Scientist: How does a small helical protein grip a site made mostly of loops, where prolines and aromatic rings lie among charged side chains?

Colleague: It has to cover the nonpolar patches while leaving nearby charges with water or a partner. The effects we discuss come from a structure prediction model, so both structures and outcomes are computed and may differ from real binding.

Scientist: The target is HydE, a radical SAM maturase of [FeFe] hydrogenase, from Spirochaetota: MIREAARYALARVKTRNHSSDSELRKALMLLLEISDPDETVLLCETACTVRNESSGARMAVRALVETSSLCNNDCYYCGLNRGNKKAHRYKLGREDIVCCAKDAFSHGIRTVVLQSGEDGTHAGEVADTIADIKKIGDIAVTLSFGERPRHEYALWKEAGADRYLLRIESTDPELYASMHRNRKLESRLECLDALQELGYQTGSGIMIGFPGQTAGHIADDLIFFTKRGFEMIGMGPFIPHPDTPFARAPSGSVRTTLNAIAAARLCMPNVWMPATTALGSMDKDWRPDALRSGANVLMPNFSPQEKRKLYSIYPGKRCIGERTALVQQECESIARAGGLTVDWSRADAPAFAVTLGKASSAGPA

The starting minibinder has 80 residues: MSEFLKEMINFTEIMEEAMDSGDEDAKEQSRLTYPVYKREGRKRIAAIDAAGEAGKTPAAKEEKRLIREQIRLQKKLAKR

Backbone model:
């Protein structure tokens, strides 16, 4: 049965430009808390309609390269935190990273995502690696190296970096501080500001269901994302790591995560949203369900096979046994299961696609 | 019992067990997280108070009592 309140909340989120923040927040909280099967279908189908009308029924592919398991951060929830003495540490060299990017390019993928903890790699070494990758061909480079000084972000942009992912995790200062030892939300916000000012296609995101997080927090985060105009938003369930204080905490709700993806799509019709690895790492592979809830990106792992298990941000990470040679078939299968077709292009954000296309007409788009 | 209260109770139990075993990260986490649960708990109580007759049921009164109890327990953990 579908409640009139659920229909009303859905309509309010779809017309967000005509809603006060208070009205939008209440509507988002209601959508996030949906558990009725009929209401779930209505929410997810509406989100998919919005996605298909705005961006088409297509799924972008980004090759993930986990460049290092080293991290100077002591975040309470992360298996790679500095204090975890059981973590096996590695760092890929420049040539290995370029090799991974060449491998992705040869499989038809036009974005590589370089991700690590805040490992202290010299900014010049990163810049050289970026420049080498850009020589392979028309390939976008996304970085995810955490908080770095603005001048390092600028150096990397000049070297050819296209995008940057920096998850905010929470816009509530107290909740943010409870998850990050000796870190302040203001510092993360300053980094996000710098990235947008420097012209990166900028992405952020949150975990769903970590201790202290409420539907109100998630709603506030979604409103923040909408106002900032990020081009990419990643959301996945919180998965407790056994070597952290949260070892006994329950995992975040898949239902709430899928509802958040759908709500985000309604708020941000044009945003790129991954079917996150964390969703693929639960009791089953929930990535097709995320695509059927409004997500439209897949991030297959292109790290060297022998290193994948060492990048253990949470237990049971999906992709450790994935075969790179079958990636095209697997992406197409997952996309089909989610009602989408694979888009093998760079799939830049719309505002950036016109600029980066260079030869495209000045027509609408 | 609301999902929020279940989460408060579970967090209190997890932190108490970890702190009893000498986990220094749990001590710091309790101090950092207590203000969050206190604020959200007080918001939940205020919402129940504002709910008219729905906020006056025995279940609603028990919810408020348990939230206040968890705030008190988490305060003690934060001060250990």
């Amino acid at each position: 049965m579908i409640r009139e309140a659920a229909r009303y909340a859905l309509a309010r989120v779809k017309t967000r430009n005509h809603s006060s923040d208070s009205e939008l927040r209440k509507a988002l909280m209601l959508l996030l808390e949906i558990s009725d099967p009929d209401e779930t279908v209505l929410l997810c189908e509406t989100a998919c309609t919005v996605r298909n009308e705005s961006s088409g029924a297509r799924m972008a592919v980004r090759a993930l390269v986990e460049t290092s398991s080293l991290c100077n951060n002591d975040c309470y929830y992360c298996g790679l935190n500095r204090g975890n003495k059981k973590a096996h540490r590695y760092k890929l060299g420049r040539e290995d990273i370029v090799c991974c990017a060449k491998d992705a390019f040869s499989h038809g993928i036009r974005t590589v995502v370089l991700q690590s903890g805040e490992d202290g790699t010299h900014a010049g070494e990163v810049a050289d690696t970026i420049a080498d990758i850009k020589k392979i061909g028309d390939i976008a480079v996304t970085l995810s190296f955490g908080e770095r000084p603005r001048h390092e972000y600028a150096l990397w942009k000049e070297a050819g970096a296209d995008r940057y992912l920096l998850r905010i995790e929470s816009t509530d200062p107290e909740l943010y501080a409870s998850m990050h030892r000796n870190r302040k939300l203001e510092s993360r916000l300053e980094c996000l500001d710098a990235l947008q000012e420097l012209g990166y296609q900028t992405g952020s995101g949150i975990m769903i269901g970590f201790p202290g997080q409420t539907a109100g927090h998630i709603a506030d985060d979604l409103i923040f994302f909408t106002k900032r105009g990020f081009e990419m938003i990643g959301m996945g369930p919180f998965i407790p790591h056994p070597d952290t204080p949260f070892a006994r905490a329950p995992s975040g709700s898949v239902r709430t995560t899928l509802n958040a993806i759908a709500a985000a799509r309604l708020c941000m019709p044009n945003v790129w949203m991954p079917a996150t690895t964390a969703l693929g790492s639960m009791d089953k592979d929930w990535r097709p369900d995320a695509l059927r809830s409004g997500a439209n990106v897949l991030m297959p792992n292109f790290s060297p096979q022998e290193k994948r298990k060492l990048y253990s941000i949470y237990p049971g990470k999906r992709c450790i046994g994935e075969r790179t040679a079958l990636v095209q078939q697997e992406c197409e299968s997952i996309a089909r299961a989610g009602g989408l077709t694979v888009d093998w292009s760079r799939a830049d954000a719309p505002a950036f696609a016109v600029t980066l296309g260079k030869a495209s007409s000045a027509g609408p788009a | 019992m609301s999902e929020f209260l279940k989460e408060m109770i579970n967090f209190t139990e997890i932190m108490e067990e970890a702190m009893d075993s000498g986990d220094e990260d749990a001590k710091e986490q309790s101090r950092l997280t207590y203000p969050v649960y206190k604020r959200e708990g007080r918001k939940r109580i205020a919402a129940i108070d504002a709910a008219g007759e729905a906020g006056k049921t025995p279940a609603a009164k028990e919810e408020k009592r348990l939230i206040r109890e968890q705030i008190r327990l988490q305060k003690k953990l934060a001060k250990r």

What does I14L do in the binder's first helix?

Colleague: It is predicted to impair binding. I14 rests against target R248, whereas the leucine mutant has no reliable placement. Both side chains are nonpolar, so the difference may lie in where they branch.

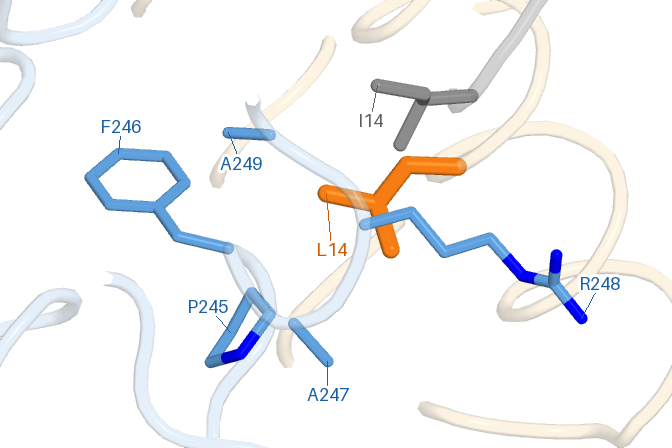
I14L near target F246, R248 and A249, with the old side chain gray, the new one orange and target residues blue. The close-ups each come from a single predicted structure, whose polar contacts are dashed; the text goes by what most predictions agree on, which may be fewer bonds.

Scientist: And F4E, earlier in that helix?

Colleague: Predicted binding is weaker. F4 lies against target T214, and with glutamate the model cannot settle on a pose. A charged group is probably a poor substitute for a ring covering that threonine.

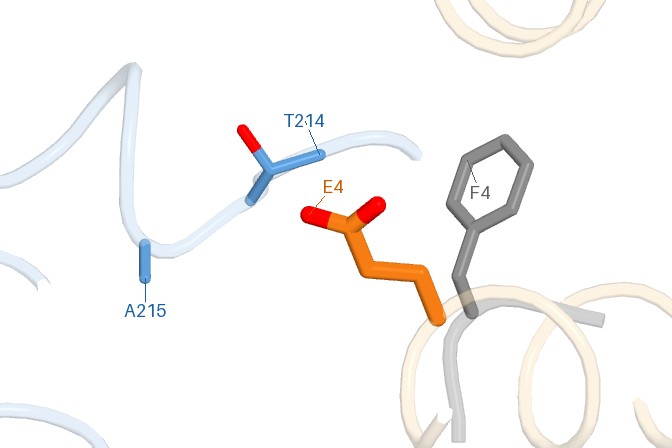
F4E beside target T214 and A215.

Scientist: What about D23N/P35K/R44A, in a loop and the second helix?

Colleague: The calculation strongly favors it, making it the current lead. Positions 23 and 44 have no lasting target contact before or after, and 35 only grazes target E174. Elsewhere, binder F11, I14 and T33 gain packing on target F246, while D25 leaves target P245 and L32 leaves target Y76. Removing a proline may steady the helix, but no mutation can be credited individually.

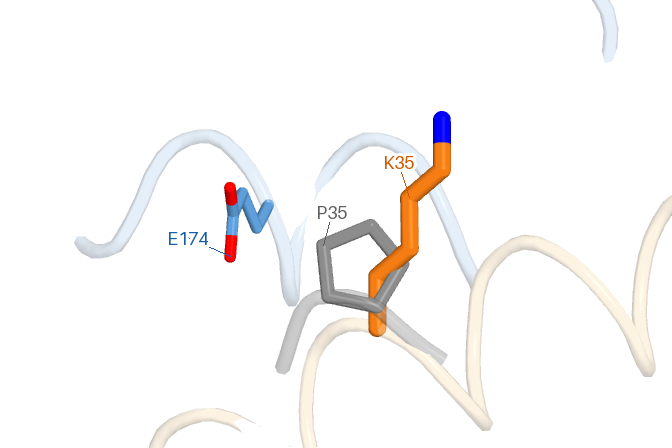
P35K beside target E174.

Scientist: How does A18P fare in the first helix?

Colleague: Predicted binding is much weaker. A18 has no steady target contact, yet the mutant cannot be placed confidently. Proline lacks a backbone amide hydrogen and may disturb the helix in this sequence.

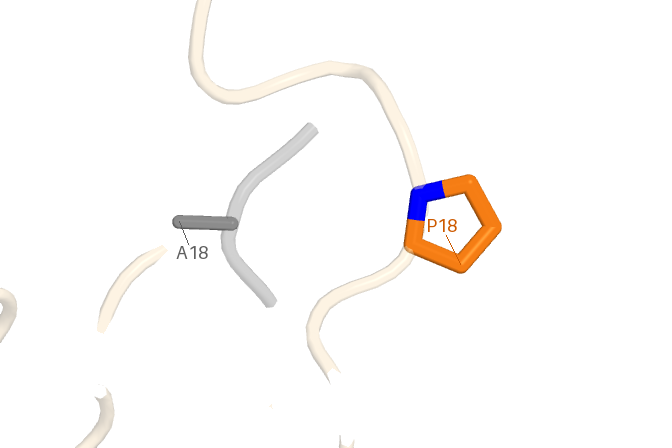
A18P, laid onto the earlier design's pose, with no target residue close enough to draw.

Scientist: And V36L in the second helix?

Colleague: It is strongly disfavored by the calculation. V36 nestles against target E174, L175 and G212, while leucine yields no dependable pose. The longer side chain may fit that space poorly.

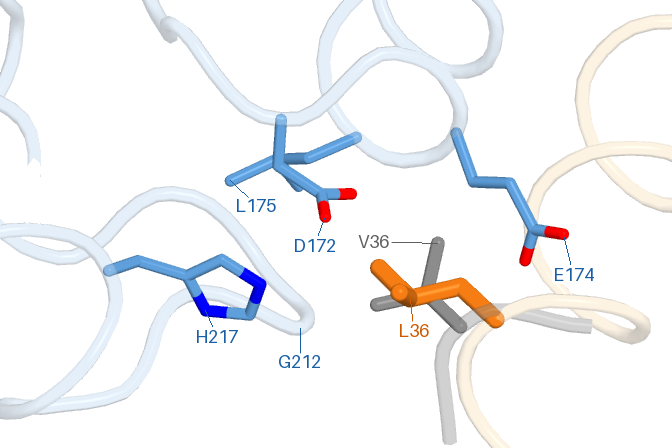
V36L among target E174, L175 and G212.

Scientist: What happens with E28F on the same helix?

Colleague: It is predicted to impair binding severely. E28 only brushes target Y76, R181 and N182 here, and phenylalanine finds no steady partner. Binder Q29 also loses its hydrogen bond to the backbone of target S178. A bulky ring seems ill suited to this polar corner.

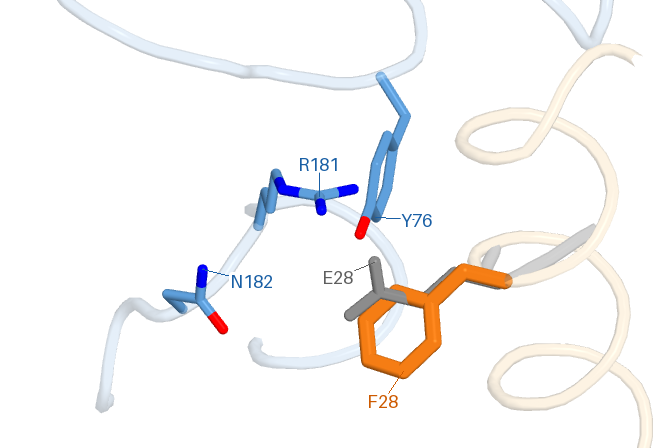
E28F near target Y76, R181 and N182.

Scientist: What about E7G in the first helix?

Colleague: Predicted binding is stronger, and this becomes the current lead. E7 skims target Q213, while glycine makes no lasting contact. Binder M15 gains packing on target P245 and F246, and N23 on P245, as I14 and T33 leave F246. Removing the side chain may let the binder settle differently.

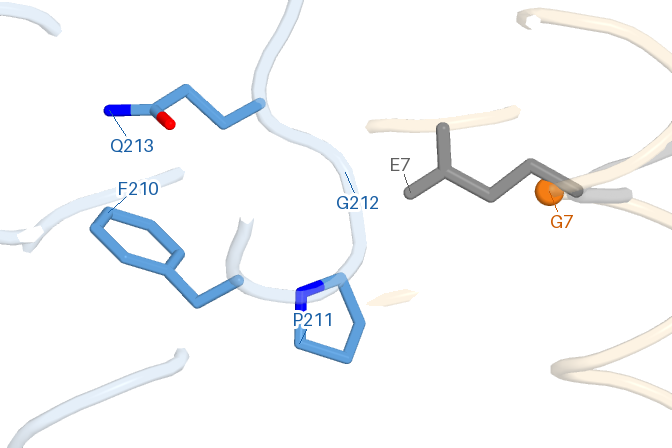
E7G near target P211, G212 and Q213.

Scientist: What does A18P do on this background?

Colleague: The calculation strongly disfavors it. A18 now just reaches target P245, and the proline mutant again has no trustworthy pose. So faint a contact hardly explains the loss, which may come from the backbone.

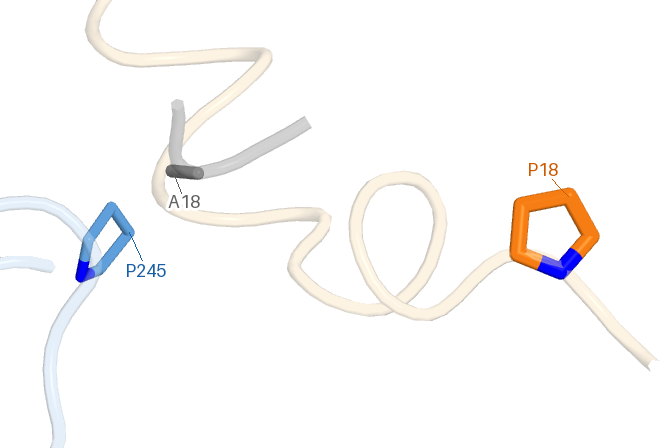
A18P, laid onto the earlier design's pose, near target P245.

Scientist: And R39N in the second helix?

Colleague: Predicted binding is about the same, so the current lead stays. R39 forms salt bridges with target D172 and E174 and a hydrogen bond to target H217. Asparagine hydrogen-bonds to E174, and binder E40 picks up the bond to H217. Amid some repacking elsewhere, these polar contacts may make up for the lost charge pairs.

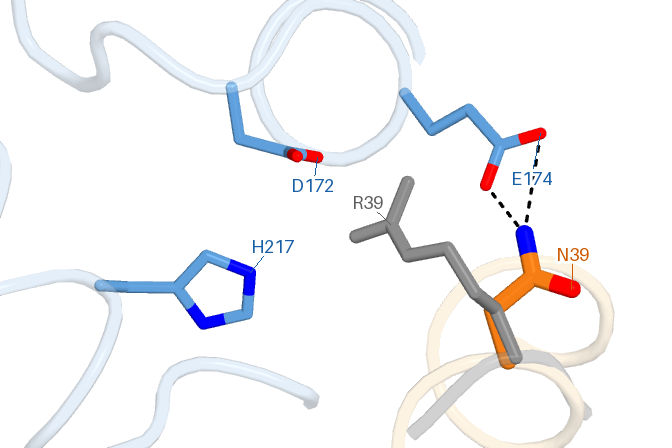
R39N with target D172, E174 and H217.

Scientist: How about F11L in the first helix?

Colleague: Predicted binding is far weaker. F11 sits against target P211, and leucine leaves the binder's placement uncertain. Aromatic faces pack well on proline rings, though F11 may also support the binder's own fold.

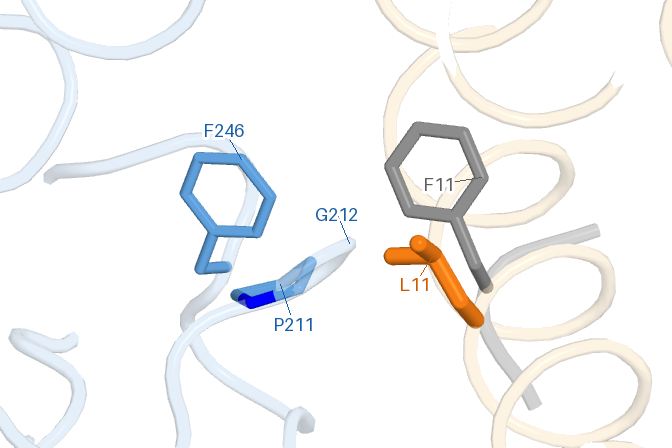
F11L, laid onto the earlier design's pose, near target P211, G212 and F246.

Scientist: What comes of N23D/Q29A/V36L, in the loop and second helix?

Colleague: It is disfavored by the calculation. Position 23 loses its contact with target P245. A29 still touches target Y76 and F246 but lacks glutamine's hydrogen bond to the target S178 backbone. L36 keeps target E174 and L175 but loses G212. V36L is a suspect, given its result alone, though the others may contribute.

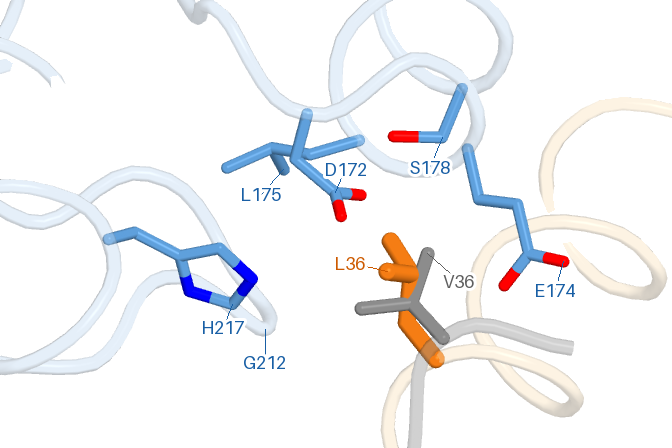
V36L near target E174, L175, S178 and G212.

Scientist: And K75E in the third helix?

Colleague: It is predicted to improve binding and becomes the current lead. Neither side chain holds a target contact. Binder A26 gains target P245 and T33 gains target P211, while F11 leaves P211 and M15 leaves P245 and F246. The contacts don't explain how this charge reversal helps.

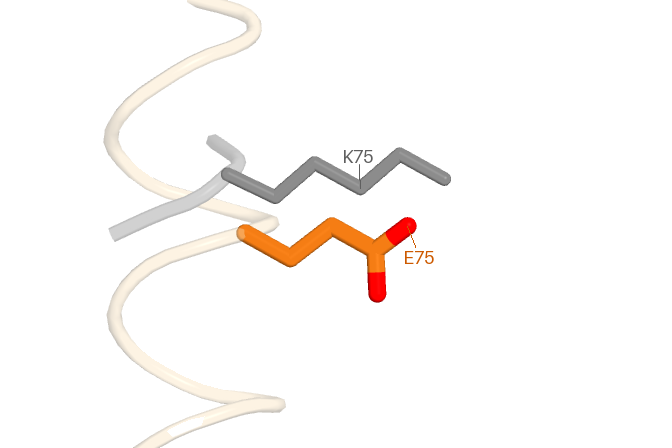
K75E, with no target residue close enough to draw.

Scientist: What about A18P/Y34F/K61E, spread over the three helices?

Colleague: Predicted binding is essentially unchanged, and the mutant is not carried forward. None of these positions steadily touches the target, before or after. Binder F11 regains target P211, while E28 loses a hydrogen bond to target Y76 and a salt bridge with target R181. Proline is tolerated here, so its earlier cost seems to depend on the surrounding sequence.

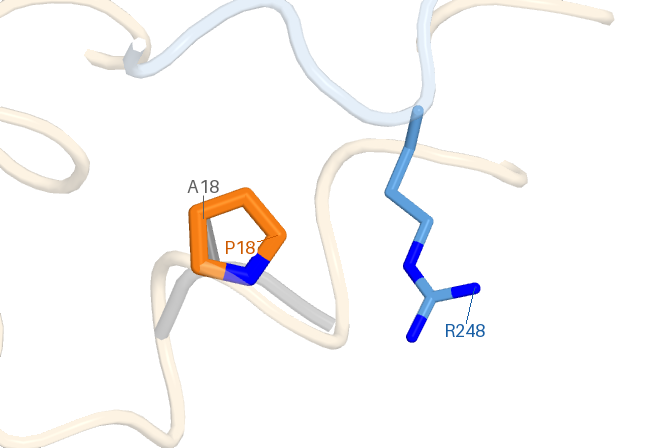
A18P near target R248.

Scientist: And I14M/D25F/E40L, in the first two helices?

Colleague: The set is predicted to impair binding greatly. M14 keeps isoleucine's contacts with target R248 and A249. F25 spreads over target D74, Y76, N81, R181 and P245 but gives up aspartate's salt bridge with R181. L40 keeps target H217 and loses T214. Binder F4, N10 and T33 lose contacts too. Covering polar groups with nonpolar ones may be costly, but the blame cannot be divided.

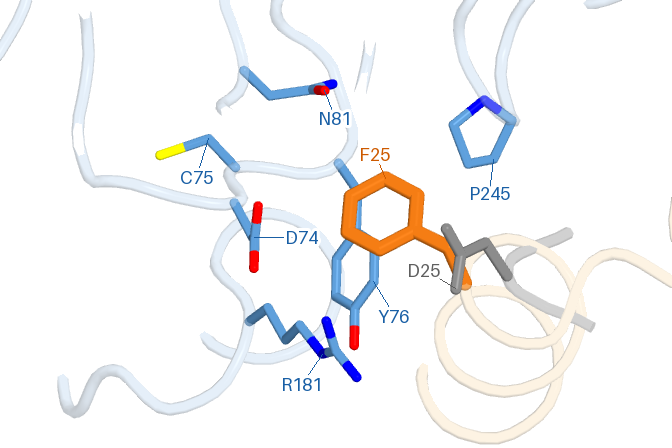
D25F among target D74, Y76, N81, R181 and P245.

Scientist: What does A18P/S30A/K61E do?

Colleague: The calculation has no clear preference, so the current lead stands. P18 and A30 newly pack on target F246, as do binder F11 and I14, while position 61 remains out of contact. However, I14 leaves target R248, and E28 loses its polar bonds to target Y76 and R181. Gains and losses may cancel. Both mutants that tolerate P18 carry K61E and K75E, so the source of that tolerance is unresolved.

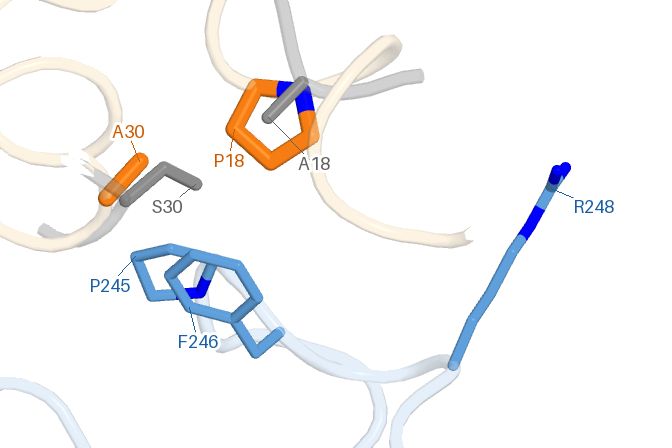
A18P and S30A near target P245, F246 and R248.

Scientist: And Y34F alone, in the second helix?

Colleague: Predicted binding hardly changes, and the mutation is not kept. Neither ring makes a lasting target contact, so the hydroxyl appears dispensable.

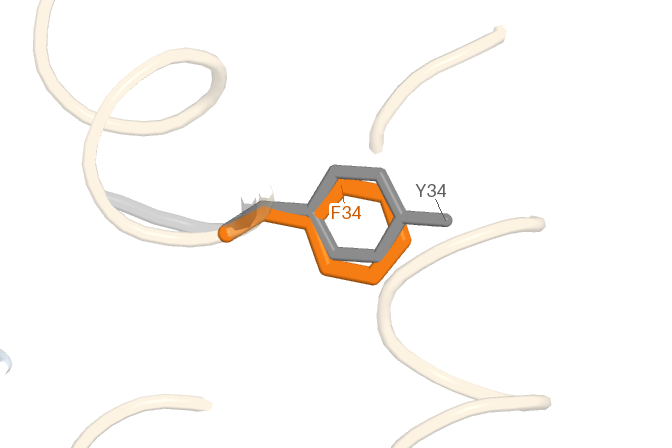
Y34F, with no target residue close enough to draw.

Scientist: Which design is best overall?

Colleague: The one carrying E7G/D23N/P35K/R44A/K75E, whose interface is confidently modelled and whose predicted binding is much stronger than at the start: MSEFLKGMINFTEIMEEAMDSGNEDAKEQSRLTYKVYKREGRKAIAAIDAAGEAGKTPAAKEEKRLIREQIRLQEKLAKR

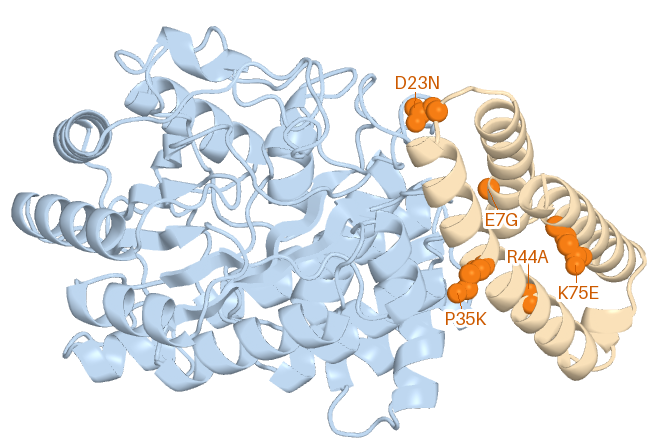
The final complex, with the target pale blue, the binder pale orange and side chains that differ from the start as orange spheres.

Scientist: What does this target want from a binder?

Colleague: The predictions favor a second helix that mixes close packing with polar bonds. Binder V36 fits against target E174, L175 and G212, with L32 on target Y76 and S178, A26 on target P245 and T33 on target P211. Binder Q29 and Y37 hydrogen-bond to the target backbone at S178 and G212, respectively. Acidic binder residues D25 and E28 pair with target R181, and E40 lies against target T214 and H217. Facing target D172 and E174, either arginine or asparagine serves at binder position 39.

In the first helix, the predictions favor an aromatic ring at 4 against target T214, isoleucine at 14 with E17 beside target R248, and phenylalanine at 11, even without a steady contact in the final model. They disfavor leucine at 11, 14 or 36, glutamate at 4 and phenylalanine at 28, and proline at 18 is risky. Extra contact alone is no guarantee: the predicted gains come from keeping the main interface side chains and changing positions at or beyond their edge.